# Reading a nanobody interface with a Pseudomonas AsnC family protein

The starting design is a nanobody (VHH) modelled against an AsnC family protein from Pseudomonas, possibly just one domain of it. Nothing here is measured in a lab: both the structures and the effect of each mutation are computed predictions.

Target: MPKYSKIEPYDWLLGQCYDRIVAYLAGTTTNAVQIRRANKGIPPFSDDKAISKPYDLLLGTMSDVALAKIFCVTAYEIGRRRRLLQVDIYEPRQGLKLEDFDHLLPTTSNAEIARRAGCSRQAVAQRRKRLNCAKPVLP

Starting binder: EVQLVESGGGLVQAGESLRLSCAASGSISRADLMGWYRQPPGKQREGVAAIFRAGITIYAESVKGRFAISKANAKNTVYLQMNSLRPEDTAVYYCKVDLRYGSYWGQGTQVTVSS

Computed backbone of the complex, before any changes:
Amino acid sequence: MPKYSKIEPYDWLLGQCYDRIVAYLAGTTTNAVQIRRANKGIPPFSDDKAISKPYDLLLGTMSDVALAKIFCVTAYEIGRRRRLLQVDIYEPRQGLKLEDFDHLLPTTSNAEIARRAGCSRQAVAQRRKRLNCAKPVLP
Amino acid sequence: EVQLVESGGGLVQAGESLRLSCAASGSISRADLMGWYRQPPGKQREGVAAIFRAGITIYAESVKGRFAISKANAKNTVYLQMNSLRPEDTAVYYCKVDLRYGSYWGQGTQVTVSS
Repeated sequence: MPKYSKIEPYDWLLGQCYDRIVAYLAGTTTNAVQIRRANKGIPPFSDDKAISKPYDLLLGTMSDVALAKIFCVTAYEIGRRRRLLQVDIYEPRQGLKLEDFDHLLPTTSNAEIARRAGCSRQAVAQRRKRLNCAKPVLP
Repeated sequence: EVQLVESGGGLVQAGESLRLSCAASGSISRADLMGWYRQPPGKQREGVAAIFRAGITIYAESVKGRFAISKANAKNTVYLQMNSLRPEDTAVYYCKVDLRYGSYWGQGTQVTVSS
């Protein structure tokens, strides 16, 4: 059984924000975060503690449209909030290429690398095959 | 690649303050998360404070009200203001920056709080 989890550096955030926030930061699924939080006996984050918008922690980390889909709000509302908090618009390329993510291949799923690089899962799979790099064993 | 260098640690007496700095070799304006962690003697590393892209902060319960995290994007620097220090705050303090293409850690700076 592995001693480390991708979530481990963020364990101290469990219950202090939504599980999907921790999942995004750790590069894993919300379900994995929920299981780890529950196993540690930590109750889920409660909306009654929130005096800010639930998506505030992720503003600028992805497009306003993408974030809007996750939180079931309009992209207009996301954009308005993002500008109010003075967060720059998401720039998907930032001069990065898929090969800039090669160091993540041994430890990170195709889906997560695709999300970070702004490309398809198939492009990541082709890159992995070209480099002879095995997929990580179970997330 | 981003290199992070912590500074500002030292030996202080209980009740005193310290301000830690973490200088980054590259831009931190687009970091998803910046934070401070600490490793007390003989214990596992634990999270202390985090600041998100929008400036929202989260703190460990043990430091709430005493510590304040901030950032200066123009200086590529993250700060930790530590007030009302206690002997149990003694640890090596590390900064961490989460970027889209990787997470990066500093080398650590020692903070020692004597009674």

Numbering runs sequentially along each chain and follows no antibody scheme.

The binder's CDR1 places L33 against target Y10 and L25, while D32 hydrogen-bonds to target Y24 and R30 forms a salt bridge with target E91. Framework Y37 engages target P9 and W12. In CDR2, F52 rests on the target's helical L25 and L57, and R53 bonds to the backbone of target G60. From CDR3, K96 and D98 hydrogen-bond to target Y10, while R100 and Y101 reach target residues between Y90 and R116.

Each candidate carries mutations in the binder and is compared with the parent, the best design so far. Only a beneficial candidate replaces the parent.

## 1. Y59V

What happens when Y59V puts a small, branched side chain at the end of CDR2?

Prediction: The mutation is predicted to be neutral. The backbone hydrogen bond to target Q16 disappears, and valine only grazes W12 and Q16. Binder I58 and A60 gain packing on target W12, which may compensate.

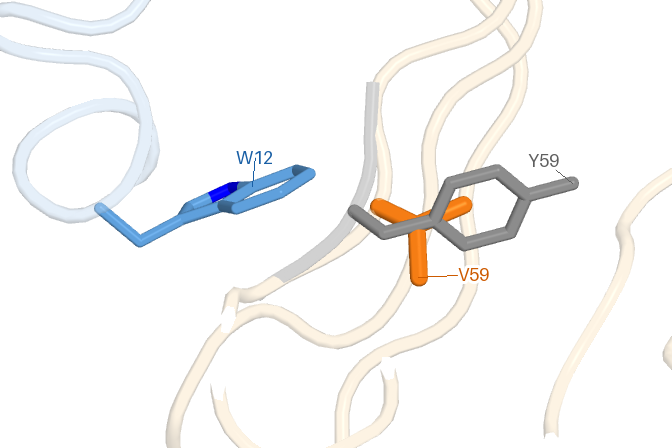
Y59V beside target W12, with the old side chain gray, the new one orange and target residues blue. Only one of the repeated predictions is pictured each time, with dashes for its possible hydrogen bonds; the text goes by what most predictions agree on, which may be fewer bonds.

## 2. Y59F

Does it matter if Y59F removes only the hydroxyl?

Prediction: This too is predicted to be neutral. The backbone bond to target Q16 survives, though binder D32 loses its packing on target Y24. With valine also tolerated, this side chain seems to contribute little.

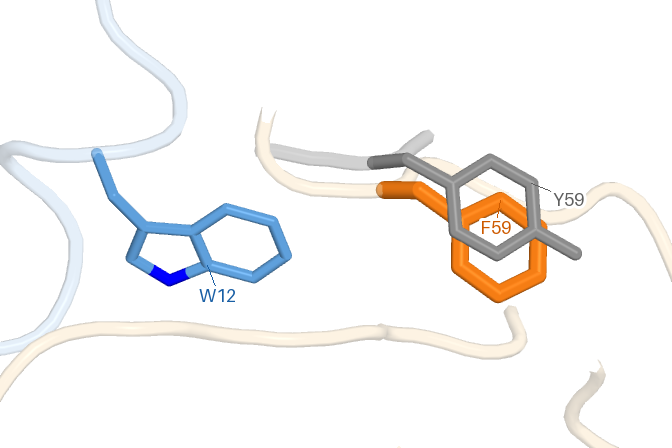
Y59F near target W12.

## 3. D32N+F52Y

How does D32N+F52Y fare, removing a CDR1 charge and adding a CDR2 hydroxyl?

Prediction: The pair is predicted to be strongly deleterious, and no reliable binding arrangement emerges. In the parent, D32 bonds to target Y24 and F52 lies against two target leucines. Either mutation could be responsible.

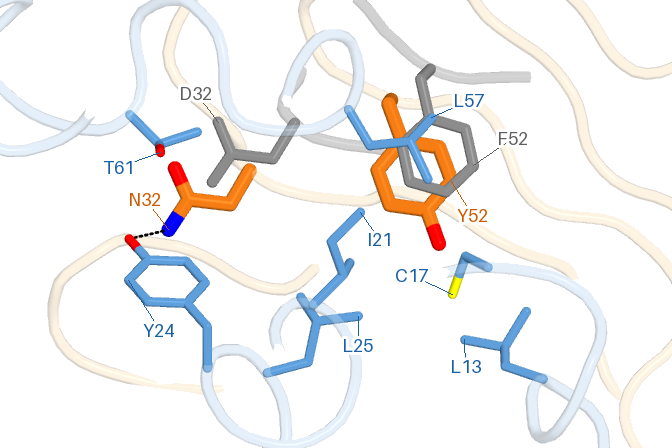
F52Y and D32N with target I21, Y24, L25, L57 and T61.

## 4. I56N+Y101N

What follows when I56N+Y101N brings asparagine into both CDR2 and CDR3?

Prediction: A neutral effect is predicted. N56 keeps contact with target L57 but leaves D56. N101 retains the packing on target L96 and F101 and the backbone bond to H103, and adds a bond to the target's D100 backbone. Binder K64 and R100 also gain hydrogen bonds, so gains may be balancing losses.

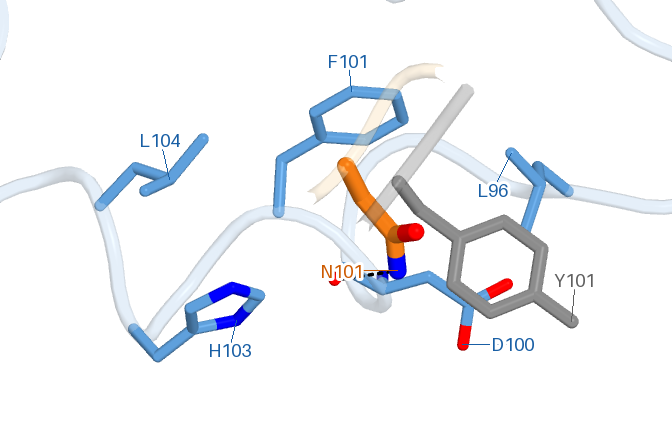
Y101N among target L96, D100, F101, H103 and L104.

## 5. D32V+A50I

What does D32V+A50I do by placing branched hydrophobic residues in CDR1 and CDR2?

Prediction: The combination is predicted to be deleterious. V32 still touches target Y24 and T61, but its side chain cannot hydrogen-bond. I50 reaches target L13 as well as W12, and the binder shifts, with Y37 losing target P9 and L33 losing target Y10. The missing bond, the added bulk or both may explain the decline.

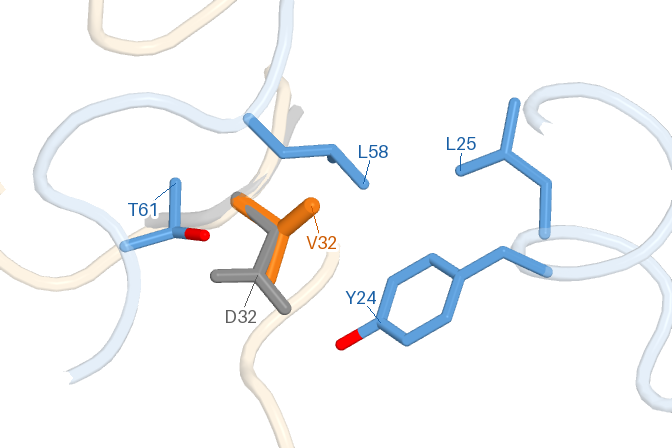
D32V near target Y24, L25, L58 and T61, with the old binder laid onto the new pose.

## 6. I58K

How does I58K, a positive charge in CDR2, affect the design?

Prediction: It is predicted to be neutral. Lysine's hydrocarbon stem can stand in for isoleucine against target L13, and the residue now bonds to the backbone of target Q16. Elsewhere, binder D32 loses packing on target Y24, and R100 loses a backbone bond to target R116.

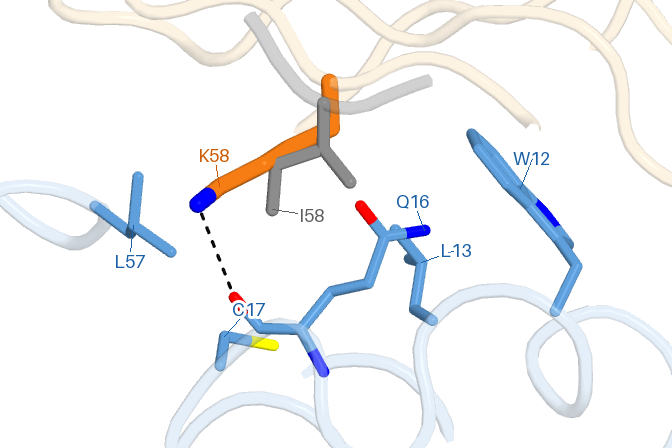
I58K alongside target W12, L13, Q16, C17 and L57.

## 7. Y101F

What is the effect of Y101F, which takes a hydroxyl off CDR3?

Prediction: The change is predicted to be neutral. Packing on target L96 and F101 persists, as does the backbone bond to target H103. None of these contacts needs the hydroxyl.

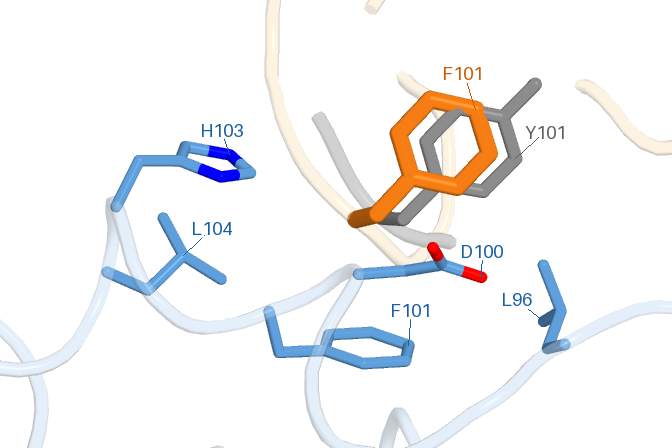
Y101F with target L96, D100, F101, H103 and L104.

## 8. F52Y

What does F52Y do by itself?

Prediction: It is predicted to be strongly deleterious, leaving the binder without a dependable placement. The hydroxyl probably crowds the surface around target L25 and L57, or becomes buried without a partner. This mutation is enough to account for candidate 3, so the effect of D32N remains unknown.

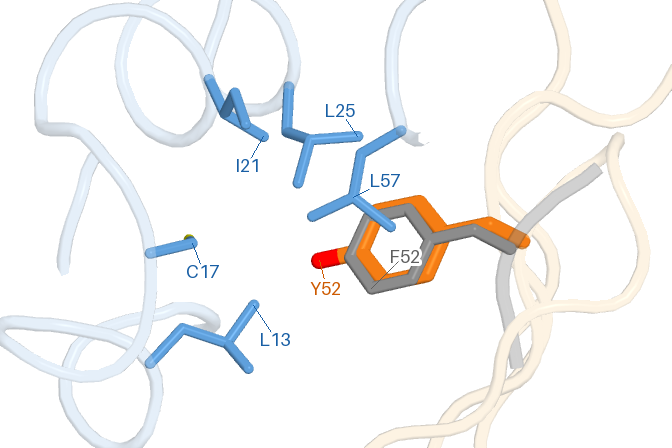
F52Y among target L13, C17, I21, L25 and L57.

## 9. A54M

What comes of lengthening a CDR2 side chain with A54M?

Prediction: The mutation is predicted to be beneficial, and this candidate becomes the parent. Alanine touches target L85, whereas methionine lies against target D56 and L57. Binder F52 also gains target I21, although R53 loses V87 and I56 loses D56 on the target. A larger nonpolar group plausibly covers this leucine-rich surface better.

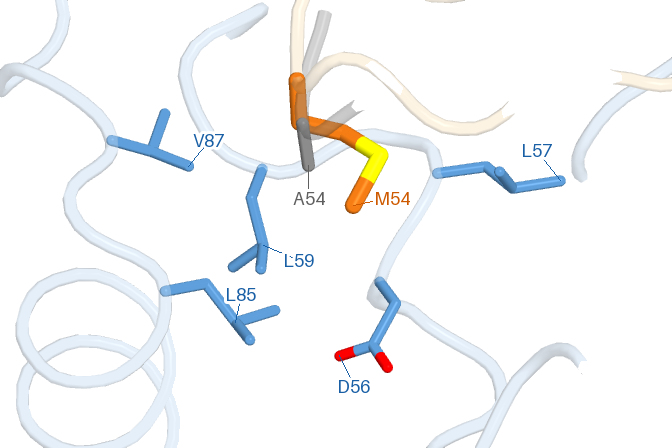
A54M near target D56, L57, L59, L85 and V87.

## 10. R30K+I58V

How do the conservative swaps R30K+I58V, in CDR1 and CDR2, turn out?

Prediction: Together they are predicted to be deleterious. K30 still meets target Q94, V58 still meets target L13 and Q16, and binder R100 even gains a bond to the backbone of target R116. The contacts do not explain the decline.

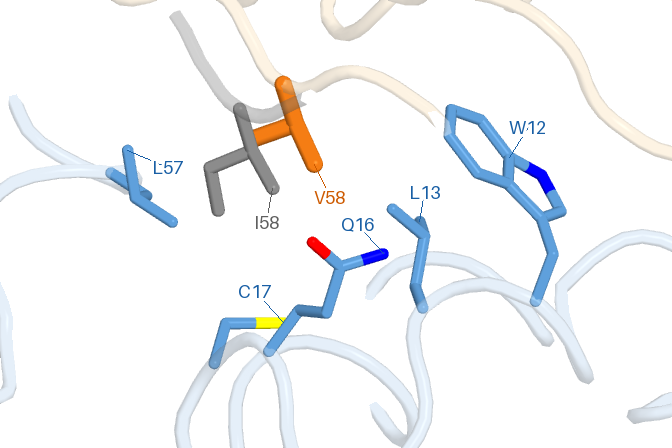
I58V beside target W12, L13, Q16, C17 and L57.

## 11. M54V+R100D

What happens when M54V+R100D shortens a CDR2 side chain and reverses a CDR3 charge?

Prediction: The pair is predicted to be strongly beneficial, and both mutations pass into the new parent. V54 gives up target D56 but nestles against L57, L85 and V87, a good chemical match for valine. Binder D100 keeps arginine's hydrogen bond and packing with target Y90, and its negative charge may better suit the nearby target R93 and R116. Binder R30 gains a bond to the target's E91 backbone, and Y101 gains packing on target R93. Neither mutation is tested alone, so the credit cannot be divided.

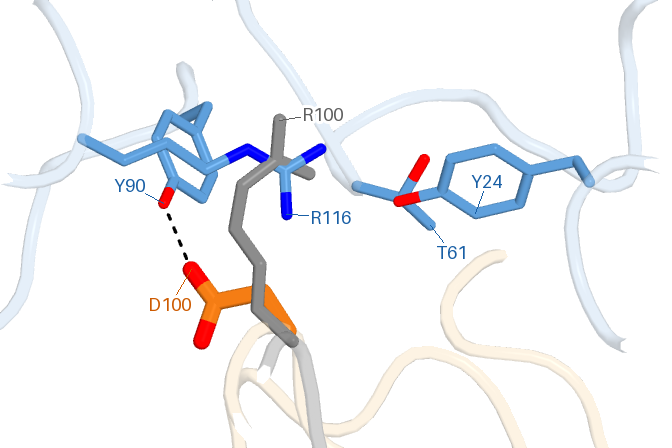
R100D with target Y24, T61, Y90 and R116.

## 12. D32G+D100E

What if D32G+D100E removes one acidic side chain and lengthens another?

Prediction: The outcome is predicted to be strongly deleterious. G32 loses the hydrogen bond to target Y24 and only brushes T61. E100 leaves target Y90 and makes little contact with R93 or R116. Both links to target tyrosines vanish together, and either loss may matter.

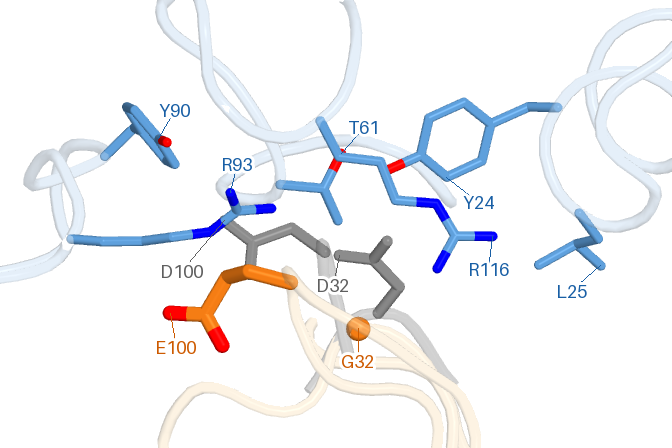
D100E and D32G near target Y24, L25, T61, Y90, R93 and R116.

## 13. F52N

How does the design respond to a small amide in CDR2, through F52N?

Prediction: A strongly deleterious effect is predicted, with no trustworthy model of the complex. Asparagine is probably too short and too polar to replace the ring against target L25 and L57.

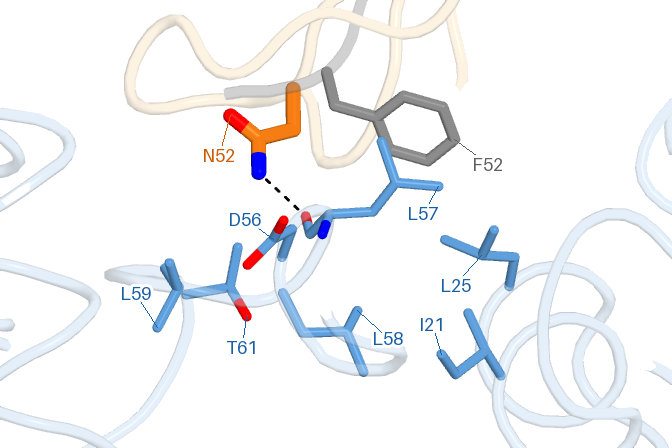
F52N with target I21, L25, D56, L57 and T61.

## 14. D32Y+F52L

What results from D32Y+F52L, which adds a ring to CDR1 and removes one from CDR2?

Prediction: This candidate is predicted to be strongly deleterious, and its position on the target is uncertain. Leucine stays hydrophobic but may lack the flat shape that fits target L25 and L57. Tyrosine could equally crowd target Y24 and T61, so the cause is unresolved.

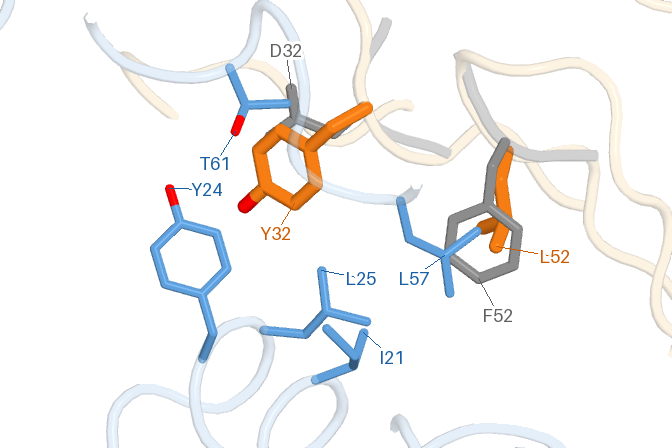
D32Y and F52L among target I21, Y24, L25, L57 and T61.

## 15. F52R+G102Q

Where does F52R+G102Q lead, with long polar side chains in CDR2 and CDR3?

Prediction: It is predicted to be strongly deleterious, again without a credible bound arrangement. A charge against the target's leucines is the likelier cause, given the other results at position 52. The parent's G102 only skims target H103, but glutamine could still disturb the loop.

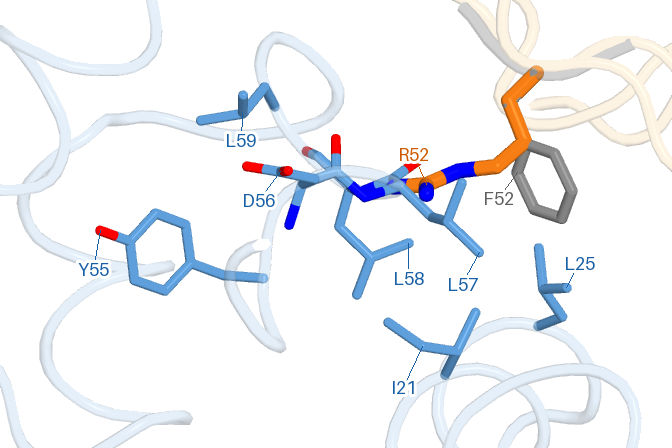
F52R near target I21, L25, Y55, D56 and L57, with the variant laid onto the earlier design's pose.

## 16. R53T+I58T

What do two threonines in CDR2, R53T+I58T, bring?

Prediction: They are predicted to be strongly deleterious, and the binder cannot be placed with confidence. Threonine may be too short to reproduce R53's bond to the target's G60 backbone, and it offers target L13 less nonpolar surface than I58. Position 58 tolerates lysine, which casts some suspicion on R53T without isolating it.

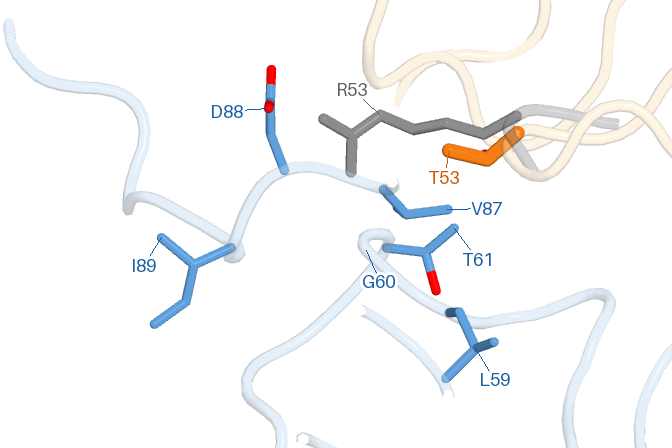
R53T beside target L59, G60, T61, V87, D88 and I89.

## 17. Y101W

What does a larger CDR3 ring, Y101W, change?

Prediction: The mutation is predicted to be deleterious. Tryptophan packs against target R93, L96 and F101, but loses both the hydrogen bond to R93 and the backbone bond to H103. The tolerated phenylalanine and asparagine variants of the starting design keep that backbone bond, suggesting that the larger ring displaces the loop.

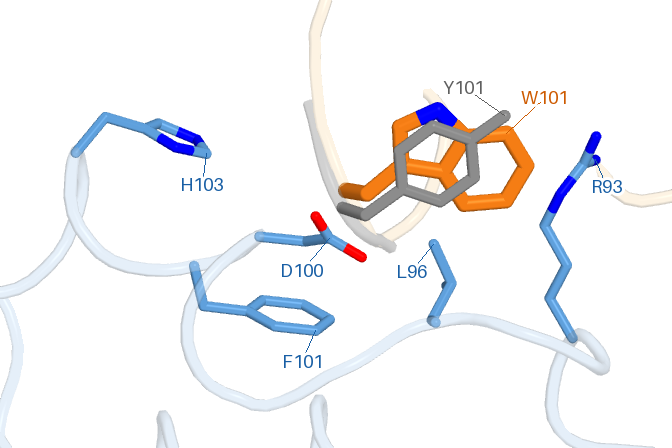
Y101W among target R93, L96, D100, F101 and H103.

## 18. Y59F+D100P

How does Y59F+D100P fare, pairing a CDR2 hydroxyl removal with a proline in CDR3?

Prediction: The combination is predicted to be deleterious. Position 59 remains at the fringe of target W12 and Q16. P100 trades the bond and packing with target Y90 for contact with L96, and binder Y101 loses its packing on target R93. Since Y59F is neutral in the starting design, proline is the more probable cause.

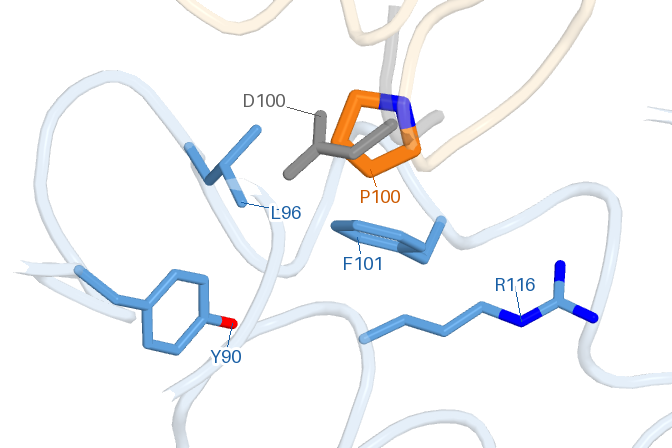
D100P with target Y90, L96, F101 and R116.

## The resulting design

Candidate 11 is the best overall, differing from the start by A54V+R100D. It is predicted to be far better than the starting design, though confidence in its modelled interface is only moderate.

Final binder: EVQLVESGGGLVQAGESLRLSCAASGSISRADLMGWYRQPPGKQREGVAAIFRVGITIYAESVKGRFAISKANAKNTVYLQMNSLRPEDTAVYYCKVDLDYGSYWGQGTQVTVSS

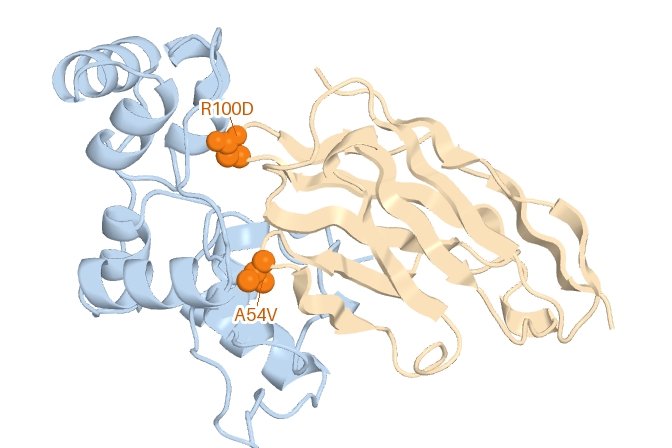
The whole final complex, with the target pale blue, the binder pale orange and the side chains that differ from the start as orange spheres.

## What this target wants

The predictions most clearly favor phenylalanine at binder position 52, against target L25 and L57. Tyrosine and asparagine are each strongly deleterious alone, and so are the pairs containing leucine or arginine. Nearby, position 54 favors a nonpolar side chain larger than alanine, with valine meeting target L57, L85 and V87 in the best design.

Around that hydrophobic center, the predictions favor keeping hydrogen bonds from binder D32 to target Y24, R53 to the target's G60 backbone, and D100 to target Y90, although the evidence comes from paired mutations. Binder Y101 suits target R93 and L96 while preserving the backbone bond to H103. Binder L33, Y37, K96 and D98 hold the target's P9, Y10 and W12 region, but are never varied.

Position 59 appears permissive, and position 58 accepts lysine. The predictions argue against polar groups at 52, tryptophan at 101, and combinations that sacrifice the hydrogen bonds to target Y24 or Y90.